# Substitutions in a minibinder against Phytoplasma IF-1

The target is translation initiation factor IF-1 from Phytoplasma.

Target sequence: MEKISIDASVVGTLPGAKFKLELPNKKNIIACISGKIRKNNIHISLGDKVKVEFSSDSKDIGRIVYRYKL

Starting binder sequence: NEEEAEDRGIPPRNRRKVIKLLRMLIRLLENDPENEQGAMNIIYAILAYRPSRSARRVERYLERRDYRRAMRLARRVIRILQ

Here is the predicted structure of the unmutated complex.
């Protein structure tokens, strides 16, 4: 199964554990958190740098899978 | 043509990523065309790896909800990049 990841910055929070993310080309996407983020109680805040994973296996296209430190 | 030459100039590493994202886009449009946010998320990711005239044209087709032409162009770009 092919997966693609891209780094992004959190620029907004939305209801339902969704986030507005800014990609390197300054375009914004709306993404949810992954089950791993939820299970590990990782808090996503404005200004965080995150890894977004794209997979065709889910209706939630683009999911936050990792929060970078700093 | 100029778009095909531009696509062939994409670095090999980004080619593979763009092909994968274009395949995801086609599957999304075939199986769940109502997921407009998902389609836009994918095309924005493609543009982040390599802005190109063909990718911008796919973006415009998606904005107009012309999914048939979007998929046809996406398939053509995949063939060029392979």
């Amino acid at each position: 199964m092919e997966k693609i990841s891209i780094d992004a910055s959190v620029v907004g929070t939305l209801p339902g554990a969704k986030f507005k993310l800014e990609l390197p080309n300054k375009k914004n996407i709306i993404a949810c958190i992954s089950g791993k983020i939820r299970k590990n109680n990782i808090h996503i805040s404005l200004g965080d740098k995150v890894k977004v994973e794209f997979s065709s296996d889910s209706k939630d296209i683009g999911r936050i899978v990792y929060r970078y430190k700093l | 043509n100029e778009e095909e030459a531009e696509d062939r100039g994409i670095p090999p590493r980004n080619r593979r990523k763009v092909i994968k994202l274009l395949r995801m886009l086609i599957r999304l449009l075939e199986n769940d065309p109502e997921n407009e946010q998902g389609a836009m998320n994918i095309i924005y990711a493609i543009l982040a790896y390599r802005p190109s005239r063909s990718a911008r044209r796919v973006e415009r087709y998606l904005e107009r909800r012309d999914y048939r032409r979007a998929m046809r162009l996406a398939r053509r770009v995949i063939r060029i990049l392979q």

All structures and binding outcomes here are computational predictions, and none has been measured.

## Helix 3 and its surroundings

Problem: In trial 1, what does I43K/I80A, in binder helices 3 and 5, do to the starting design?

Solution: The variant is predicted to bind worse. Neither position holds a steady contact with the target, before or after. Elsewhere, binder Y49 loses target I4 and S5, and binder E59 loses its salt bridge to target K27, although helix 2 gains contacts with target E2 and K3. Removing two isoleucines may disturb the binder's own packing. The starting design remains the current lead.

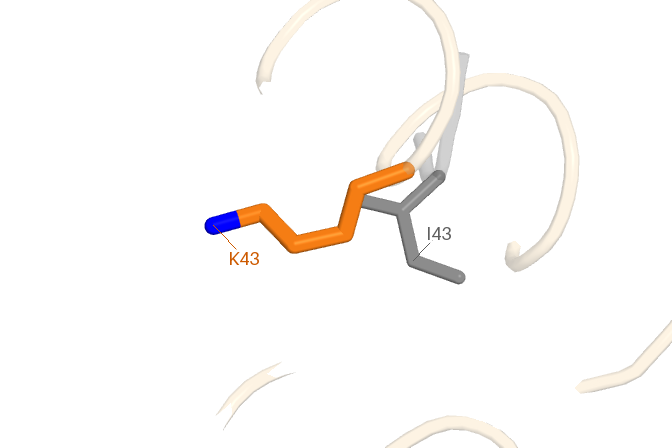
I43K is shown with the old side chain gray and the new one orange; target residues, blue in these close-ups, are too distant to appear here. In every panel, a dashed line is a polar contact in that particular model; the text goes by what most predictions agree on, which may be fewer bonds.

Problem: Trial 2 makes Y44M/L47T in helix 3. How does the design respond?

Solution: Predicted affinity falls sharply. In the current lead, binder Y44 lies against target K27 and I29 and hydrogen-bonds through its backbone to target N25, which binder L47 only grazes. The variant cannot be placed reliably on the target, so its contacts offer no explanation and neither substitution can be blamed alone.

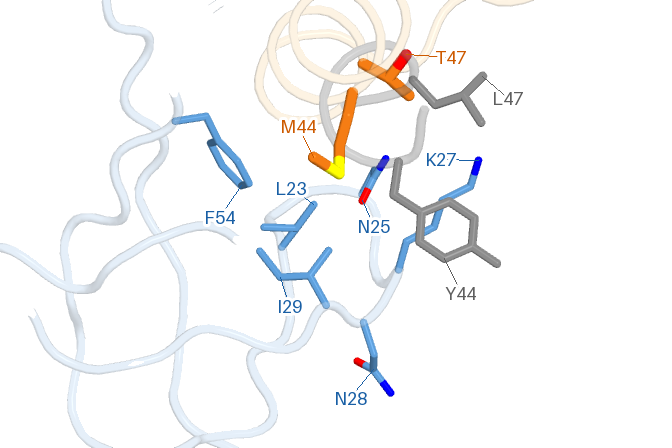
Y44M/L47T is shown with target L23, N25, K27, N28, I29 and F54.

Problem: What happens in trial 3, when A48V slightly enlarges a helix 3 side chain?

Solution: The design is predicted to bind better and becomes the current lead. Alanine touches only target N25, whereas valine also reaches I6, L23 and P24. Its two extra methyl groups probably fill a largely nonpolar space that alanine leaves open.

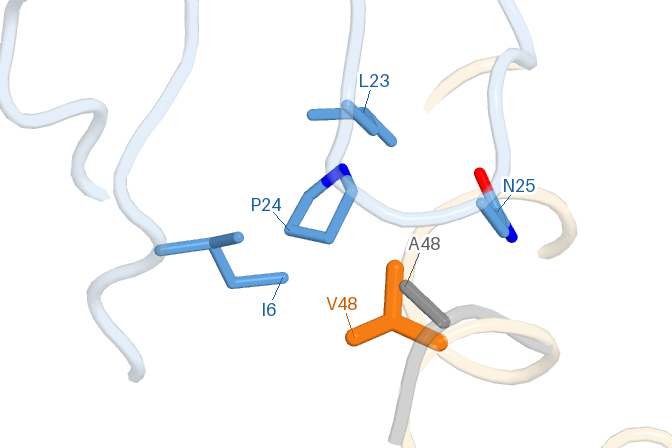
A48V is shown with target I6, L23, P24 and N25.

Problem: Trial 4 tries V48A/S54R, restoring the alanine and placing arginine in helix 4. Where does it rank?

Solution: It ranks lower than the current lead. Binder position 48 gives up target I6, L23 and P24, keeping only N25. Binder position 54 has no lasting target contact as either residue, while binder R23 gains a salt bridge to target E2. Given trial 3, losing valine is the likely cause.

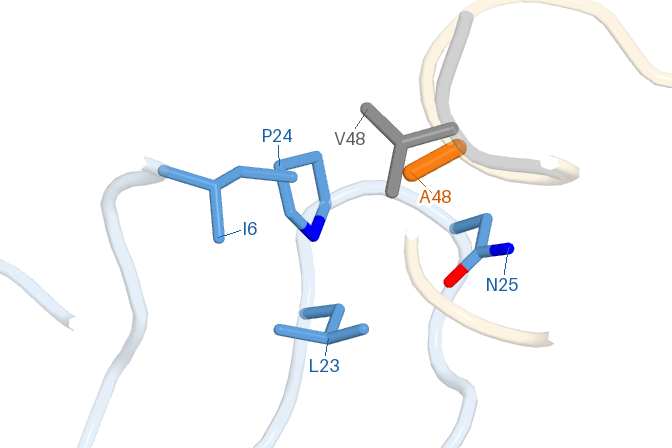
V48A is shown with target I6, L23, P24 and N25.

Problem: How does helix 3 fare with two new acidic side chains, N41E/Y44D, in trial 5?

Solution: The predicted loss is large. Binder N41 hydrogen-bonds to the backbone of target I30 and I61, while glutamate keeps only the I30 bond, along with the packing on I29. Binder D44 retains target N25 and K27 but no longer reaches I29. Partly burying two negative charges may add a cost, though the substitutions' effects cannot be separated.

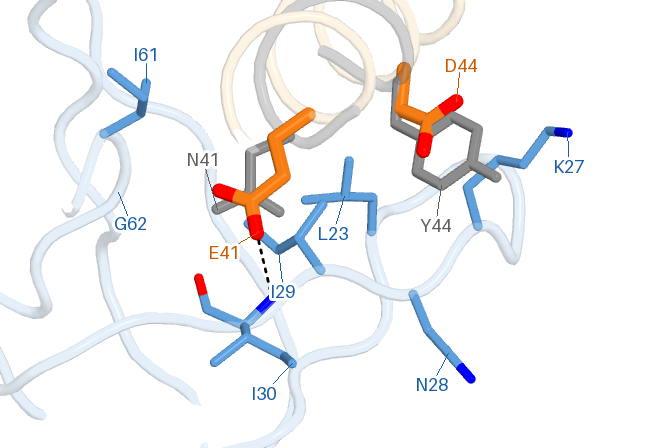
N41E/Y44D is shown with target L23, K27, N28, I29, I30, I61 and G62.

Problem: In trial 6, what comes of V48N/Y49N at the end of helix 3?

Solution: This is expected to be a much weaker binder. Binder N48 adds a hydrogen bond to the backbone of target N25 but loses I6. Binder N49 keeps neither tyrosine's packing against target I4 and I6 nor its bond to the S5 backbone. Together, two small polar residues seem a poor cover for this nonpolar patch.

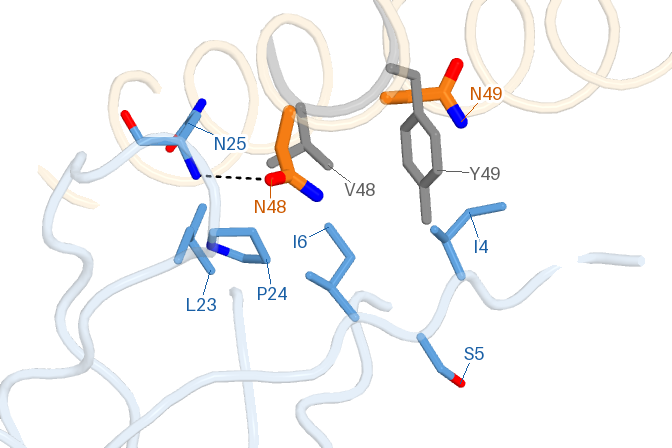
V48N/Y49N is shown with target I4, S5, I6, L23, P24 and N25.

## Helix 2, the following loop and binder position 41

Problem: What is the effect of K20L/N35E, in helix 2 and the loop after it, in trial 7?

Solution: Predicted affinity is about the same, so the A48V design remains the current lead. Leucine rests against target E2 and I4 as lysine does. Binder E35 only brushes target K59, giving up asparagine's hydrogen bond to its backbone. Binder M24 and V48 also lose target E2 and P24, respectively. These changes are either minor or offsetting.

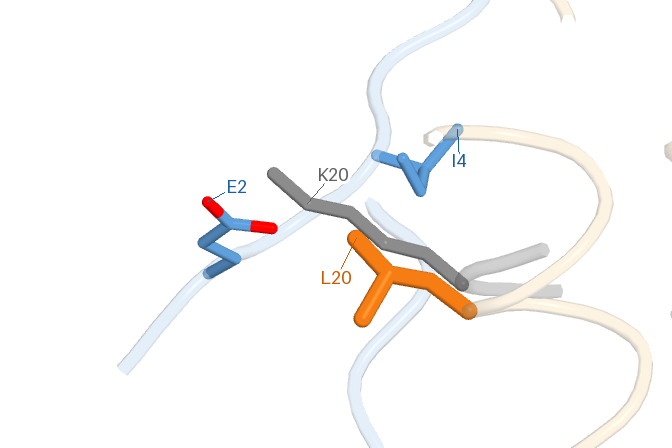
K20L is shown with target E2 and I4.

Problem: Trial 8 puts tryptophan into helix 3 with N41W alone. What follows?

Solution: The design ranks far lower, and no dependable bound arrangement emerges. Asparagine sits against target I29 while linking the backbones of target I30 and I61. Tryptophan cannot reproduce the amide's hydrogen bonding and is probably too bulky for this spot.

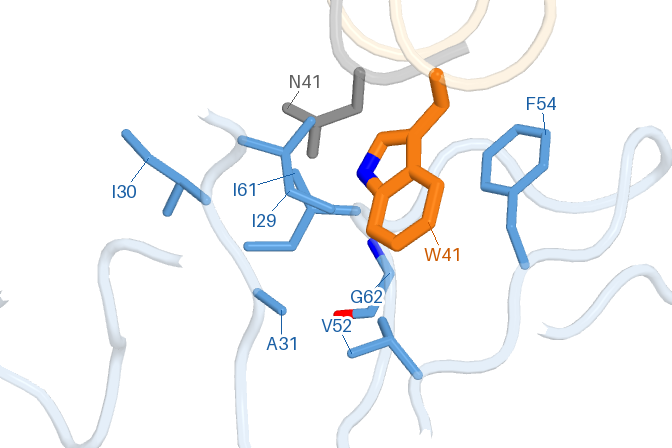
N41W is shown with target I29, I30, A31, V52, F54, I61 and G62.

Problem: How does the loop substitution N35D perform in trial 9?

Solution: It ranks about level with the current lead and is not kept. Aspartate loses the hydrogen bond to the backbone of target K59 and merely skims K59 and I61. Meanwhile, binder K20 gains a bond to the backbone of target E2, and binder M24 loses its E2 contact. As in trial 7, the loop's hydrogen bond looks dispensable.

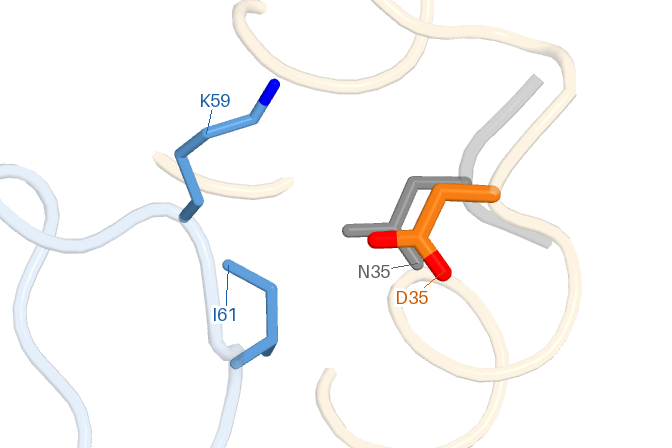
N35D is shown with target K59 and I61.

## Around target I4, I6 and F54

Problem: Trial 10 makes helices 2 and 3 more nonpolar with K20I/Y49F. What is the result?

Solution: Predicted affinity rises, and both substitutions join A48V in the current lead. Binder I20 keeps lysine's contacts with target E2 and I4. Binder F49 still covers target I4 and I6 but lacks the hydroxyl that bonds to the S5 backbone, and binder M24 loses target E2. No new contact explains the gain. Isoleucine may suit target I4, but it is not tested alone, and leucine brings no gain within trial 7's pair.

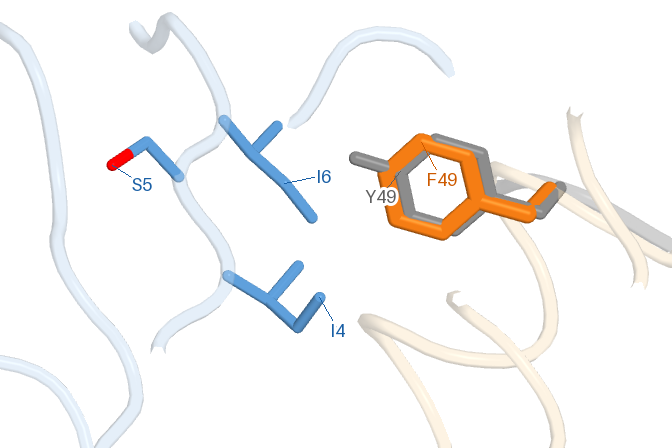
Y49F is shown with target I4, S5 and I6.

Problem: What happens when trial 11 enlarges side chains in helices 2 and 3 with I20F/A45L?

Solution: The variant is predicted to bind far worse. Binder F20 adds target S56 to its contacts, and binder L45 reaches target I6 as well as F54. However, the binder shifts: its L21 leaves target F54, its V48 leaves target P24, and its N35 loses the bond to target K59. The combined bulk may push it out of a close fit.

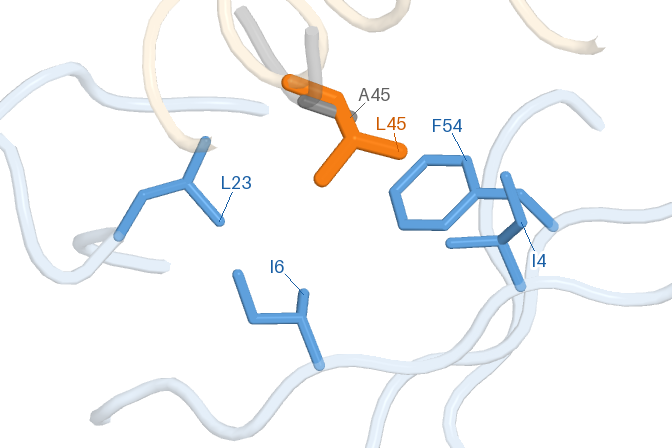
A45L is shown with target I4, I6, L23 and F54.

Problem: In trial 12, how does L21K/N35E, which adds charges to helix 2 and the loop, compare?

Solution: It brings a large predicted loss, and the binder's placement becomes uncertain. In the current lead, binder L21 nestles against target I4 and F54, and binder N35 bonds to the backbone of target K59. Since N35E is tolerated in trial 7, the likelier cause is a charged lysine facing two nonpolar side chains.

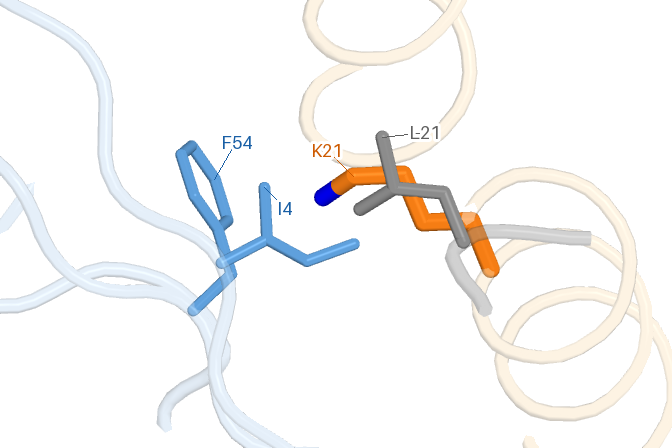
L21K is shown with target I4 and F54.

Problem: Trial 13 restores tyrosine and alters the adjoining loop with F49Y/R50H. Where does it rank?

Solution: It ranks higher and becomes the current lead, now carrying K20I/A48V/R50H. Binder Y49 regains the hydrogen bond to the backbone of target S5 while staying against I4 and I6, and binder V48 loses target P24. Binder position 50 makes no consistent target contact as arginine or histidine. The restored bond is the visible gain, but this pair cannot show that it is the cause.

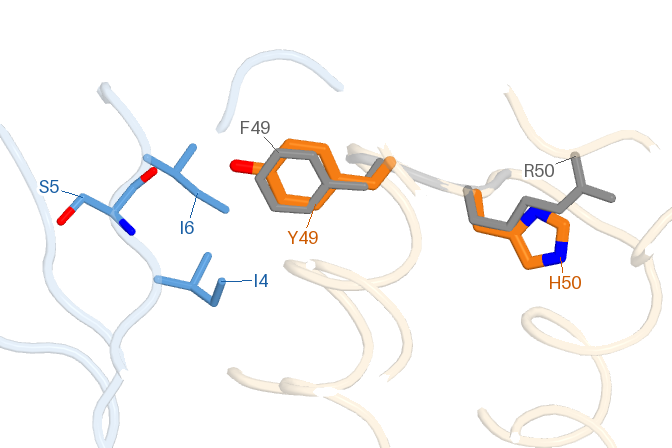
F49Y/R50H is shown with target I4, S5 and I6.

## Helices 3 and 4 along the target's strands

Problem: What does N41L, a nonpolar substitution of similar size in helix 3, do in trial 14?

Solution: Predicted affinity falls. Leucine keeps target I29 and adds F54 and G62, but it cannot hydrogen-bond to the backbones of I30 and I61. Binder L28 also loses target I61. Taken with trials 5 and 8, this suggests that these backbone groups need a compact polar partner that can both donate and accept hydrogen bonds.

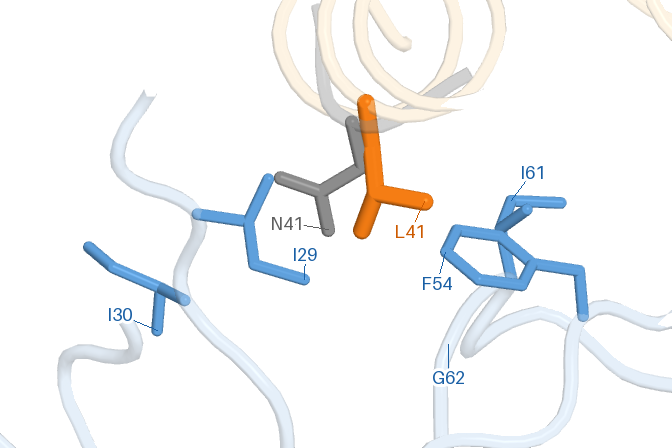
N41L is shown with target I29, I30, F54, I61 and G62.

Problem: Trial 15 shortens an acidic side chain in helix 4 with E59D. How does it fare?

Solution: Predicted binding is essentially unchanged, and the current lead stays. Glutamate forms a salt bridge with target K27, while aspartate has no steady partner on the target. Binder V48 regains target P24, and binder L28 loses target I61. The bridge appears to add little, as is common for charge pairs exposed to water.

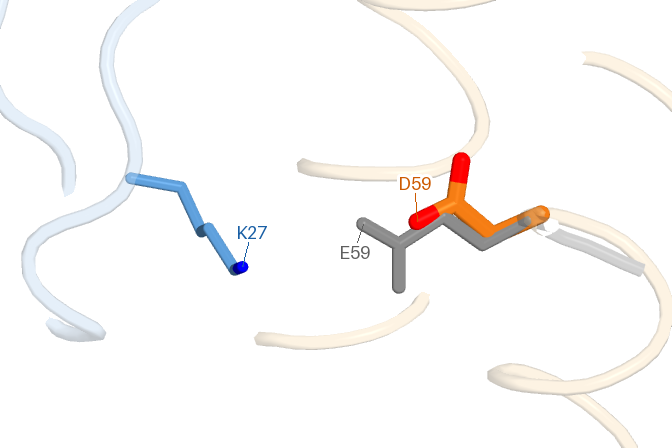
E59D is shown with target K27.

Problem: What happens when Y44A removes an aromatic ring from helix 3 in trial 16?

Solution: The variant ranks about the same and is not carried forward. Tyrosine's packing against target K27 and I29 and its backbone bond to N25 give way to glancing contacts with those residues and with L23 and N28. Binder M24 also loses target S56. The contacts do not explain this tolerance, but it suggests that the losses in trials 2 and 5 involve more than the missing ring.

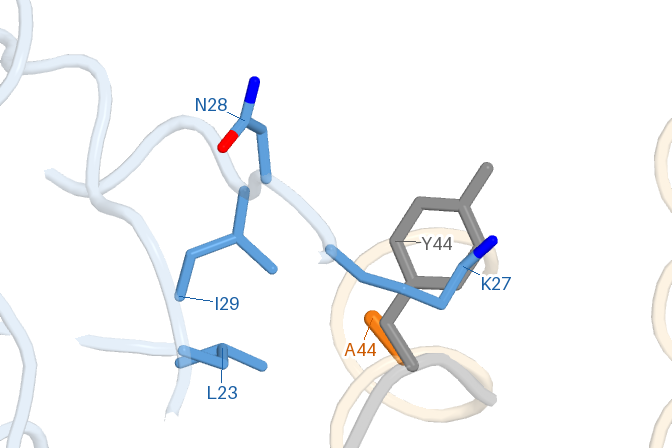
Y44A is shown with target L23, K27, N28 and I29.

Problem: In trial 17, what does Y49F do by itself at the end of helix 3?

Solution: Predicted affinity holds steady, so the current lead keeps tyrosine. Phenylalanine preserves the packing against target I4 and I6 without the S5 hydrogen bond, and binder V48 regains target P24. The hydroxyl therefore seems optional. By inference, the gain in trial 13 owes more to R50H, for reasons the contacts do not reveal, and the gain in trial 10 may owe more to K20I.

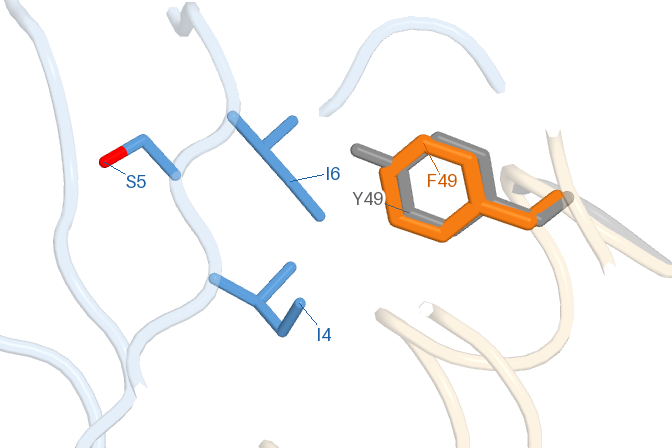
Y49F is shown with target I4, S5 and I6.

## The interface as a whole

The best design is that of trial 13. It differs from the start by K20I/A48V/R50H and is predicted to bind far better, with a confidently modelled interface.

Final binder sequence: NEEEAEDRGIPPRNRRKVIILLRMLIRLLENDPENEQGAMNIIYAILVYHPSRSARRVERYLERRDYRRAMRLARRVIRILQ

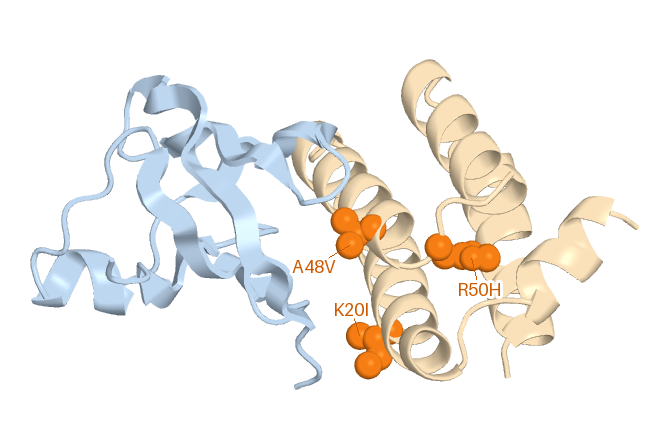
The final complex is shown with the target pale blue, the binder pale orange and the side chains that differ from the start as orange spheres.

The predictions favor a binder that covers target I4, I6, L23 and F54 with well-sized nonpolar side chains. On the binder, that means valine at 48 and, judging from paired substitutions, leucine at 21, isoleucine at 20 and an aromatic ring at 49, either tyrosine or phenylalanine. They also favor asparagine at binder position 41, bonded to the backbones of target I30 and I61, and apparently histidine at binder position 50.

Binder positions 35 and 59 tolerate the acidic replacements tried, and 44 tolerates alanine. The predictions argue against replacing binder N41, putting a charge at 21, enlarging 20 and 45 together, or placing small polar residues at both 48 and 49. They also disfavor Y44M/L47T and the joint loss of binder I43 and I80, which may support the fold behind the interface.